Reshaping a nanobody against a bacterial glycosyl transferase

The target was a group 1 glycosyl transferase from Thermoactinomycetaceae, possibly just one domain of the protein. Its binding site was a largely helical surface that mixed hydrophobic and charged side chains, bordered by loops and strands.

Target sequence: MISSGRRRFWIATHEEWIRPSLKSEFFSYMGDIFRNSNCKLVCFTNKRSNQKQNIQYIPLAQSGRLWKEAHAVLTFASPSTSMKGVHSKSLLHGIPVITDDEGDHGYYVNHLYTGYIVDLRKWRENLVSAVEMMVKEPSVWLTMRANAKRMGKVYWGNWDEEV

The binder was a 120-residue nanobody with this starting sequence: QVQLQESGGGLVQPGGSLRLSCAASGSSISTYLVGWYRQDPGKGRELVALIAGDGSTSYAGSVKGRFTISRDNAKNTVYLEMSSLKPEDTAVYYCNASSVFSSDGNRDFWGQGTQVTVSS

Backbone model:
């Protein structure tokens, strides 16, 4: 069956990867724009309330699926050791990262090379552009994936064993 | 609702330069992902360059450093500046405007193409 092997482009995030100050606005906007697209937003969380219709919610017990199935990871959290770990693990698995330019995010996630750096003042426009480039042209995504995997090994080594 | 018209193609010698234009009418393409594609007869269209609504760009490896895509939203036009042209750049060049998040049923708009020929 041809249709059984088809996958939509899977952008993964986590409720704790979104700044509290942006969380409500972010999920409201994302729920609106993913209505009829060739991709899906997946959020790992155990929360049951305030879920948006066009966002797929997966329990945290299944978070290991992210590293095997996600095409891109999205984070808008403040810089931290935990976020550095998330970014490094994503790159090691060949998963491009969409994040902002605060702190050290831009040192490790290279704009248009291993992922996409978003200006928080224009995050809606930048996020749409990032997703459209990766989804519309598989060659763009495949190149970023190859770059992410290679640079993840250069920068992060055996980071995956701690995350 | 969006019509795209390419122009600027022609015959040029190897090493020469051309500037392709993709002028849009009907509606603004300022938020659209716009791409230049090229096609040899009997083959599929090959991505050349992309420019997203936020101005971010991506290029095919074969044209990096030689081609530049840009957008002028005031003129509702996207450009492809081509330099150091080679015979293998000979093709019909098409402009595409698209959106992944549009509620419209038609998310891809294509122009009619413009011929670029690089020959001695």
């Amino acid at each position: 069956m041809i249709s059984s092997g088809r996958r939509r482009f899977w952008i993964a995030t986590h409720e704790e990867w979104i700044r509290p100050s942006l969380k409500s606005e972010f999920f409201s906007y994302m729920g609106d724009i993913f209505r009829n697209s060739n991709c899906k937003l997946v959020c790992f969380t155990n929360k049951r309330s305030n879920q948006k219709q066009n966002i797929q919610y997966i329990p945290l017990a299944q978070s290991g699926r992210l590293w095997k199935e996600a095409h891109a990871v999205l984070t808008f959290a403040s810089p931290s050791t935990s976020m550095k770990g998330v970014h490094s693990k994503s790159l090691l698995h060949g998963i491009p990262v969409i994040t902002d330019d605060e702190g050290d995010h831009g040192y490790y996630v290279n704009h248009l090379y291993t992922g996409y750096i978003v200006d928080l003042r224009k995050w809606r426009e930048n996020l749409v552009s990032a997703v459209e480039m990766m989804v519309k042209e598989p060659s763009v995504w495949l190149t970023m994936r190859a770059n992410a995997k290679r640079m993840g090994k250069v920068y992060w080594g055996n980071w995956d064993e701690e995350v | 609702q969006v019509q795209l018209q390419e122009s600027g193609g022609g015959l040029v010698q190897p090493g020469g330069s051309l500037r392709l234009s993709c002028a849009a009418s009907g509606s603004s393409i300022s938020t659209y992902l716009v791409g230049w594609y090229r096609q040899d007869p009997g083959k599929g269209r090959e991505l050349v360059a992309l420019i997203a609504g936020d101005g971010s760009t991506s290029y095919a490896g074969s044209v990096k450093g030689r081609f530049t895509i840009s957008r002028d939203n005031a003129k509702n036009t996207v450009y492809l500046e081509m330099s150091s042209l080679k015979p293998e750049d000979t093709a019909v060049y098409y402009c595409n405007a698209s959106s992944v998040f549009s509620s419209d049923g038609n998310r891809d708009f294509w122009g009619q193409g413009t011929q670029v020929t690089v020959s001695s």

Residues are numbered sequentially along each chain, without an antibody numbering scheme. The nanobody's CDR1, CDR2 and CDR3 loops converged on the target's helical stretch from E125 to K136, with CDR3 also reaching I33 to C39 and the framework meeting E137.

Every structure and effect on binding here came from a prediction model's assessment of the interface, and none was measured. Each round changed the nanobody and compared the result with the baseline, the best design up to that point.

1. L33→S + S56→L. In CDR1, L33 rested against the target's E132, M133 and K136, while S56 in CDR2 touched L112 and hydrogen-bonded to Y116. The pair was predicted to diminish binding sharply, and no reliable pose emerged. Serine offers little hydrophobic surface and leucine has no hydroxyl, so either change could have been responsible.

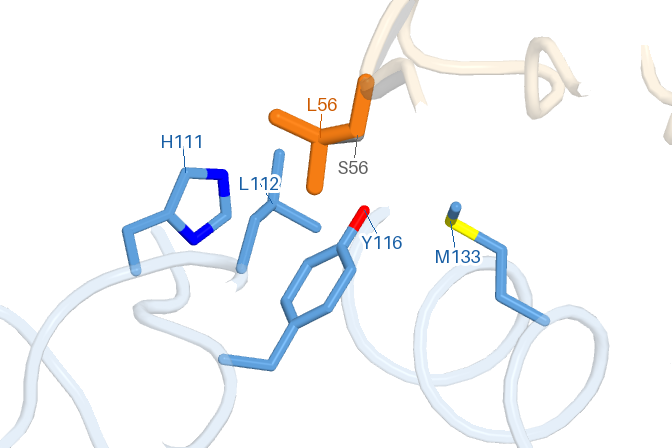
S56→L overlaid on the earlier pose near the target's L112 and Y116, with the old side chain gray, the new one orange and target residues blue. These views use one predicted model apiece and draw its polar contacts as dashes; the text follows the consensus of the predictions, so the two can differ.

2. G53→S + R107→Y. G53 in CDR2 only grazed the target's S129, and R107 in CDR3 had no lasting partner. The variant ranked far lower and could not be placed with confidence. Such sparse original contacts did not explain the drop.

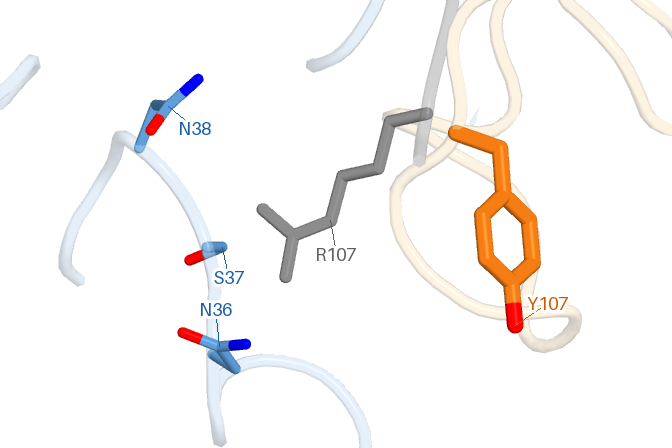
R107→Y overlaid on the earlier pose beside the target's N36, S37 and N38.

3. G53→H + S58→Y. Both CDR2 residues barely reached the target, G53 at S129 and S58 at M133 and V140. Computed binding stayed about level, and the baseline was kept. H53 touched the target's E125 and hydrogen-bonded to S129 and E132, while Y58 lay against M133 and V140 and bonded to T143. The nanobody's S56 lost touch with L112, which may have offset those gains.

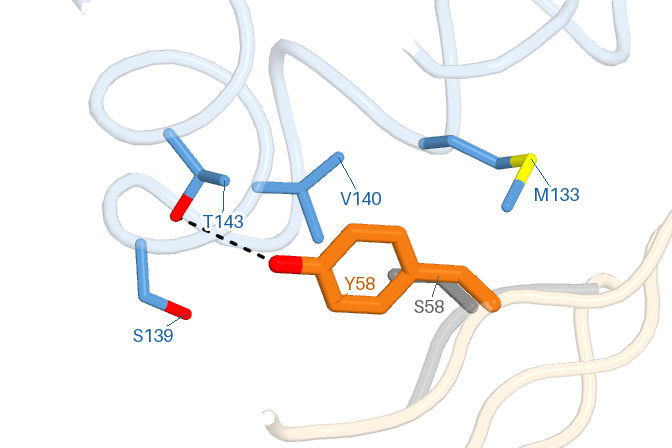
S58→Y among the target's M133, V140 and T143.

4. G53→R + G105→D. G53 brushed the target's S129, and G105 in CDR3 made no steady contact. This design was predicted to bind more tightly and became the baseline. R53 leaned on the target's V128 and formed a salt bridge with E132, while D105 found no partner. Arginine's long stem and positive tip plausibly suited a hydrophobic residue beside an acid, though neither change was tested alone.

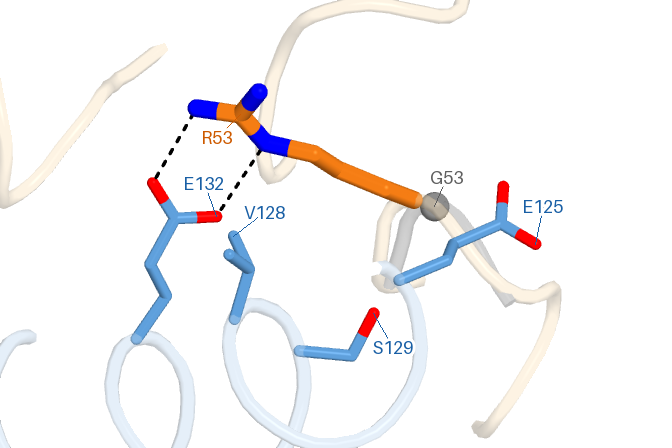
G53→R with the target's V128, S129 and E132.

5. S58→D + S103→M. S58 skimmed the target's M133 and V140, and S103 in CDR3 sat against N36. Computed binding fell steeply, leaving no dependable pose. A negative charge beside two hydrophobic residues may have been costly, but the methionine could also have contributed.

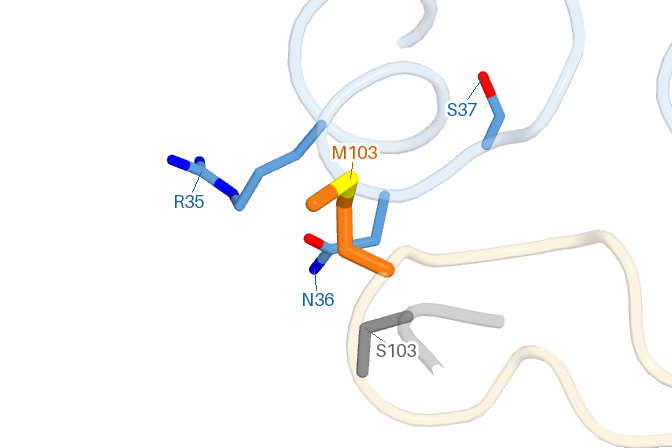
S103→M overlaid on the earlier pose near the target's R35, N36 and S37.

6. L33→F + D54→N. L33 contacted the target's E132, M133 and K136, and D54 in CDR2 hydrogen-bonded to Y116, N126 and S129. The variant was predicted to bind far more weakly, with its placement uncertain. Asparagine keeps aspartate's size but loses the charge and swaps an acceptor oxygen for a donor group, which could have upset that network. Phenylalanine may also have been too bulky.

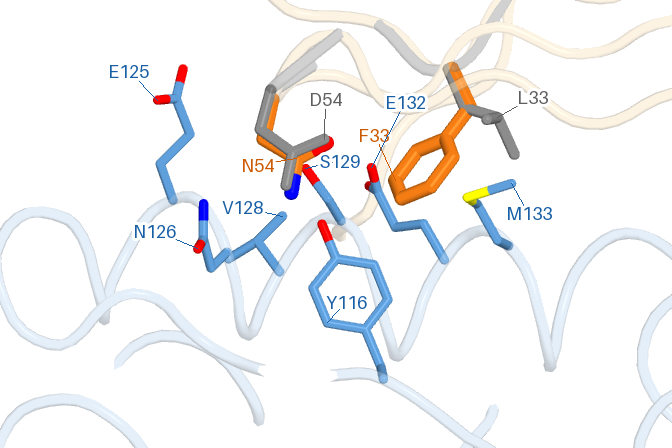
D54→N + L33→F overlaid on the earlier pose by the target's Y116, N126, S129 and M133.

7. D54→Q + N96→S + S99→V + S103→Y. D54 held its three polar partners, while in CDR3, N96 hydrogen-bonded to the target's K136, S99 bonded to E132 and S103 touched N36. The design ranked much lower and gave no trustworthy pose. Several hydrogen bonds were put at risk together, so no single cause could be identified.

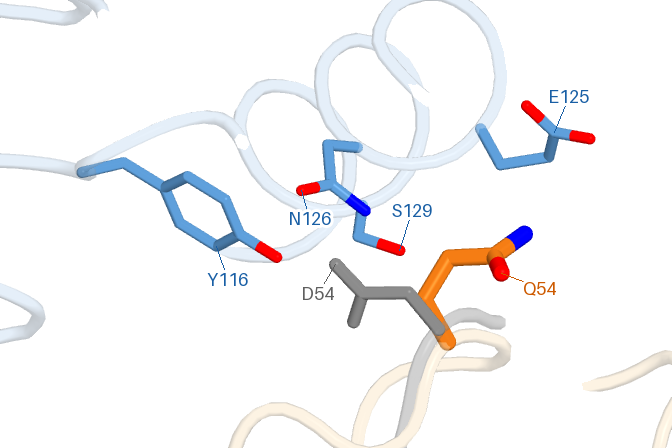
D54→Q beside the target's Y116, N126 and S129.

8. S56→Y + V100→I. S56 touched the target's L112 and bonded to Y116. V100 in CDR3 nestled against E132 and V135, with a backbone hydrogen bond to E132. These changes were predicted to diminish binding greatly, and the pose was unresolved. As in round 1, a larger residue at 56 may have disturbed the bond to Y116, although isoleucine's part remained unknown.

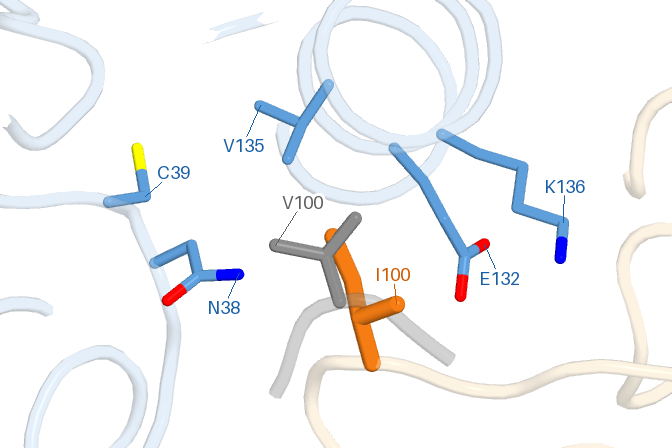
V100→I near the target's E132, V135 and K136.

9. R53→Y + D54→G + S98→T + S102→T. R53 paired with the target's E132, and D54 bonded to Y116, N126 and S129. In CDR3, S98 lay against K136 and S102 just reached N36. Computed binding went far down, without a convincing pose. Removing both a salt bridge and the aspartate's bonding group seemed a likelier cause than adding two methyl groups.

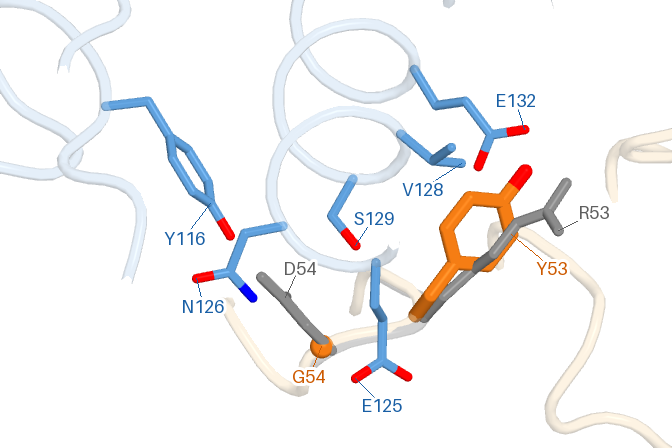
R53→Y + D54→G overlaid on the earlier pose near the target's Y116, S129 and E132.

10. S58→A + S99→N. S58 lightly touched the target's M133 and V140, and S99 hydrogen-bonded to E132. The pair was predicted to boost binding, and both changes entered the baseline. A58 settled against the target's V140, while N99 had no steady contact. The nanobody's V100 gained contact with K136 but lost its backbone bond to E132. A methyl group may have suited V140 better than a hydroxyl, or CDR3 may have shifted favorably.

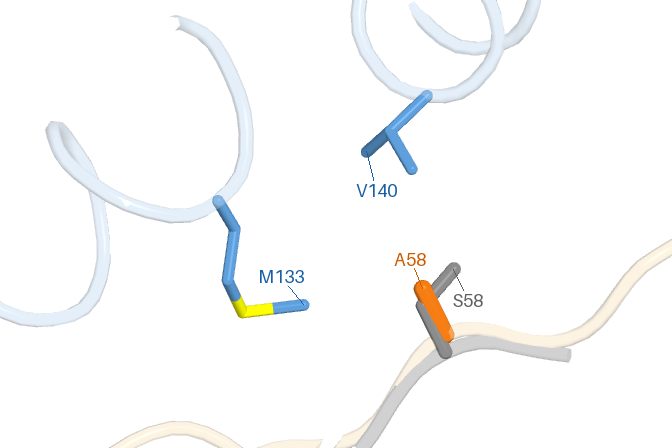
S58→A next to the target's M133 and V140.

11. D54→H + S102→G. D54 bonded to the target's Y116, N126 and S129 and touched E125, whereas S102 only grazed N36. The variant was predicted to bind much more weakly. H54 kept only the E125 contact, G102 still grazed N36, and the nanobody's S56 slipped off L112. The missing hydrogen bonds at 54 offered the clearest explanation.

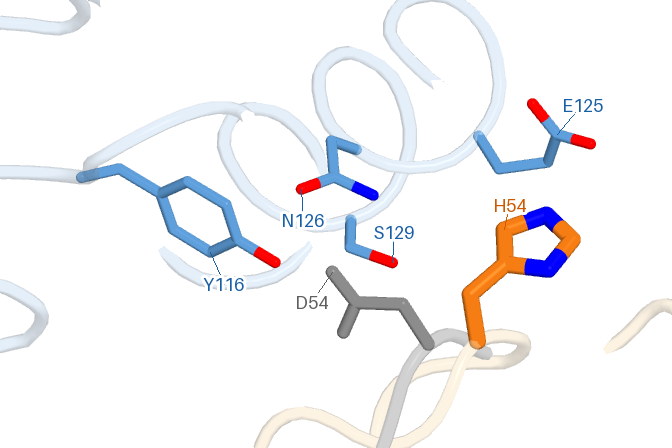
D54→H with the target's Y116, E125, N126 and S129.

12. L33→F + D108→F. L33 sat against the target's E132, M133 and K136, and D108 in CDR3 formed a salt bridge with that same lysine. The design ranked far below the baseline and had no credible pose. Phenylalanine cannot replace a charge pair, and two new rings might have crowded the target's K136.

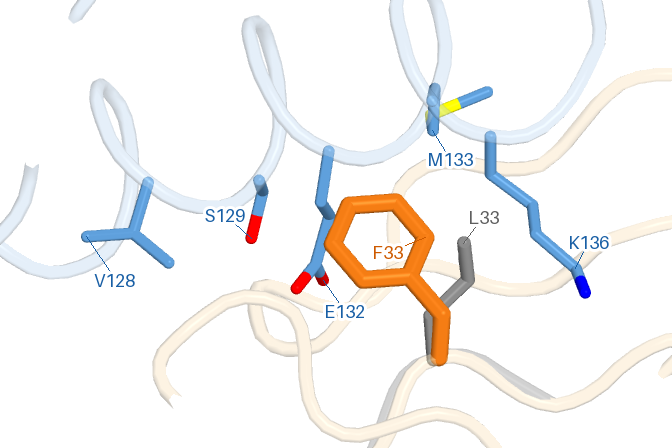
L33→F overlaid on the earlier pose against the target's E132, M133 and K136.

13. R53→S + D54→F. R53 engaged the target's V128 and E132, and D54 bonded to Y116, N126 and S129. Computed binding dropped heavily, and the model could not settle on a placement. Serine lacks arginine's reach and charge, and phenylalanine lacks polar side-chain atoms, so CDR2 probably lost much of its hold.

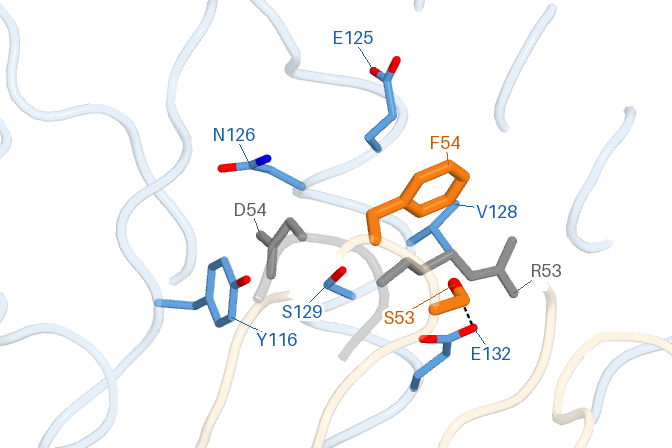
D54→F + R53→S near the target's Y116, N126, S129 and E132.

14. L33→K + N96→T. Both original residues met the target's K136, L33 through packing that extended to E132 and M133, and N96 through a hydrogen bond. The changes were predicted to diminish binding severely, with no secure pose. A lysine at 33 could have been repelled by the target's K136, though the shorter threonine may have mattered too.

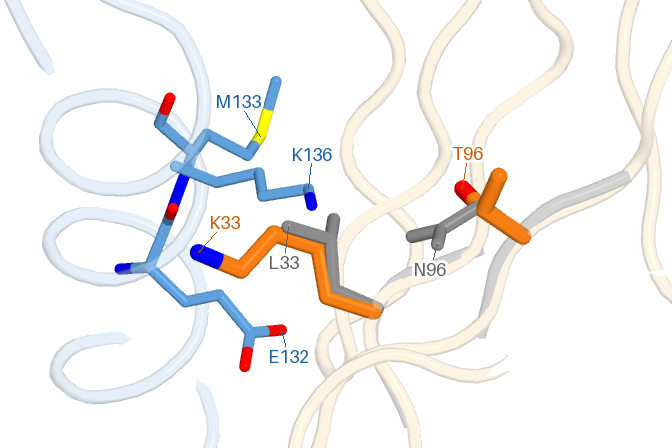
L33→K + N96→T overlaid on the earlier pose by the target's E132, M133 and K136.

15. R53→S + S98→G + V100→L + N106→D. R53 was salt-bridged to the target's E132, S98 touched K136, and V100 contacted E132, V135 and K136. N106 in CDR3 had no regular partner. The variant ranked much lower, and its pose was unreliable. Losing the salt bridge was one plausible cause, alongside three simultaneous changes to CDR3.

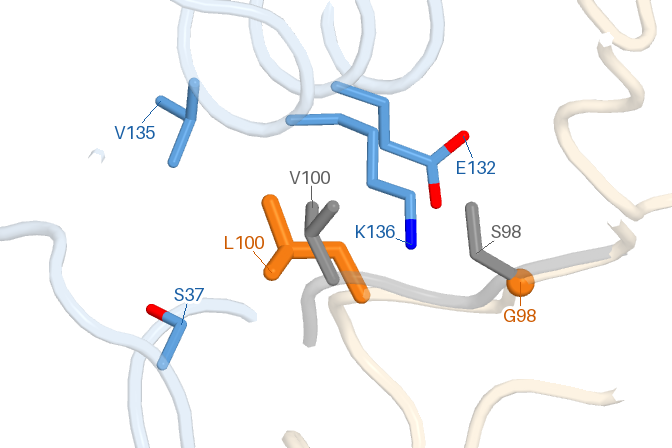
V100→L + S98→G near the target's E132, V135 and K136.

16. T57→Y + V100→Y. T57 in CDR2 barely met the target's L112 and M133, while V100 rested on E132, V135 and K136. Predicted binding was essentially unchanged, so the baseline stayed. Y57 packed against the target's L112. Y100 kept E132 and V135, trading the K136 contact for a backbone bond to E132. Position 100 evidently had room for a ring, so bulk alone was unlikely to explain rounds 8 and 15.

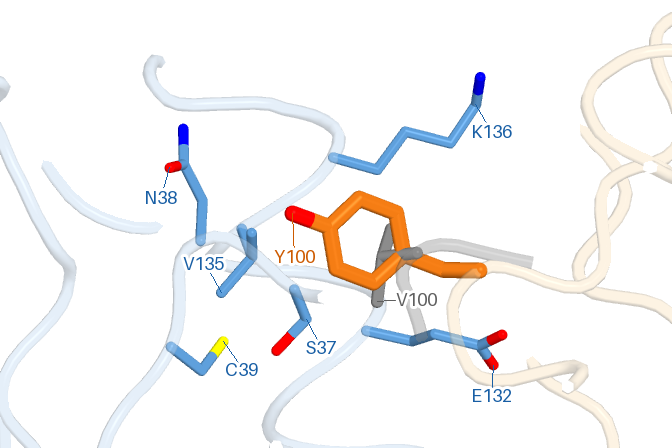
V100→Y beside the target's E132, V135 and K136.

17. L50→I + R53→K + D54→N + F101→I. L50 in CDR2 touched the target's E137, R53 paired with E132, and D54 held its polar network. F101 in CDR3 sat among the target's I33, F34, C39, V128 and V131. The design was predicted to bind far more weakly, and no firm pose was found. Isoleucine may have underfilled that hydrophobic pocket, but D54→N had also accompanied the drop in round 6.

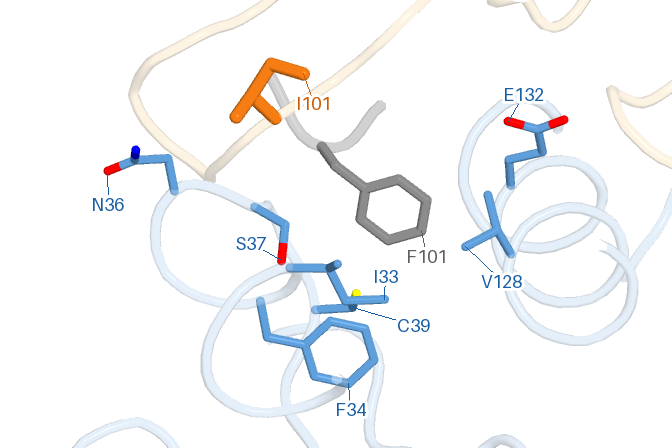
F101→I overlaid on the earlier pose among the target's I33, F34, C39 and V128.

18. S103→R + D105→G + N106→T + R107→L. In this part of CDR3, S103 grazed the target's N36 and R107 grazed N38, while D105 and N106 had no steady contacts. Computed binding went up, making this the baseline. R103 made a backbone hydrogen bond to the target's N36 despite lying near the like-charged R35, and T106 bonded to N38. G105 brushed both asparagines, L107 had no stable partner, and the nanobody's N96 lost its bond to K136. A closer fit to the target's loop may have explained the gain, though no change was isolated.

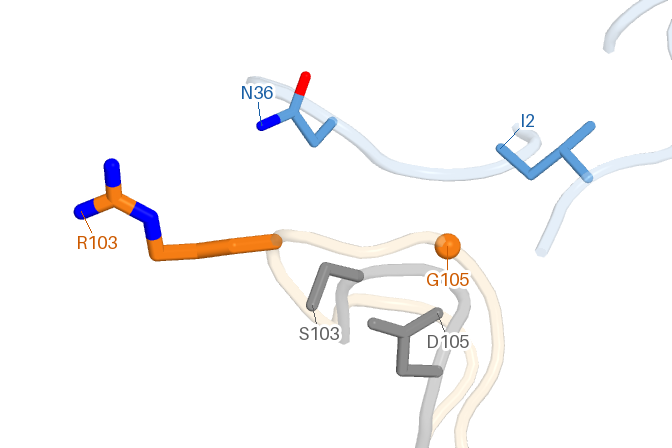
S103→R + D105→G with the target's I2 and N36.

The design from round 18 was the best overall, ranking far higher than the start with a confidently predicted interface. It carried G53→R + S58→A + S99→N + S103→R + N106→T + R107→L, and position 105 had returned to glycine.

Final sequence: QVQLQESGGGLVQPGGSLRLSCAASGSSISTYLVGWYRQDPGKGRELVALIARDGSTAYAGSVKGRFTISRDNAKNTVYLEMSSLKPEDTAVYYCNASNVFSRDGTLDFWGQGTQVTVSS

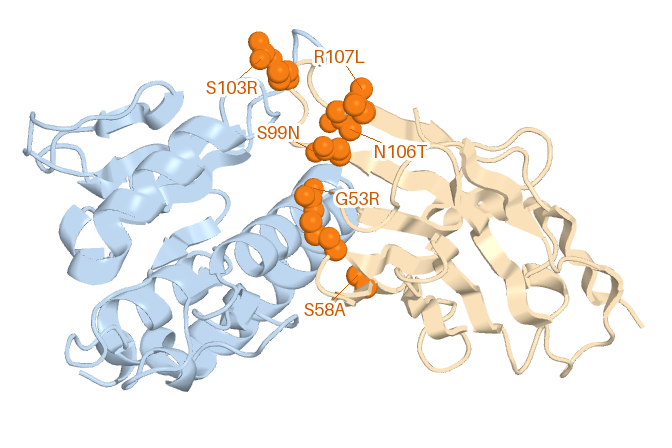
The final complex, with the target pale blue, the nanobody pale orange and side chains that differ from the start as orange spheres.

What this target wanted from a binder has to be inferred from grouped changes. The predictions favored a hydrophobic core, with the nanobody's L33 against the target's M133, an aromatic F101 in the pocket around I33, F34 and V131, and valine or tyrosine at 100 against V135. The nanobody's Y37, L47 and L50 surrounded the target's E137, although only L50 was ever varied.

Around that core, they favored well-matched polar groups: aspartate at 54 for the target's Y116, N126 and S129, a small hydroxyl at 56 for Y116, arginine at 53 for E132, and aspartate at 108 for K136. At the edges, the best design used alanine at 58 against the target's V140, and R103 and T106 to hydrogen-bond with N36 and N38.

The predictions argued most consistently against replacing the nanobody's D54 or L33, since every variant that did so ranked far lower. More tentatively, they disfavored bulk at 56, an acid at 58, and giving up either salt bridge.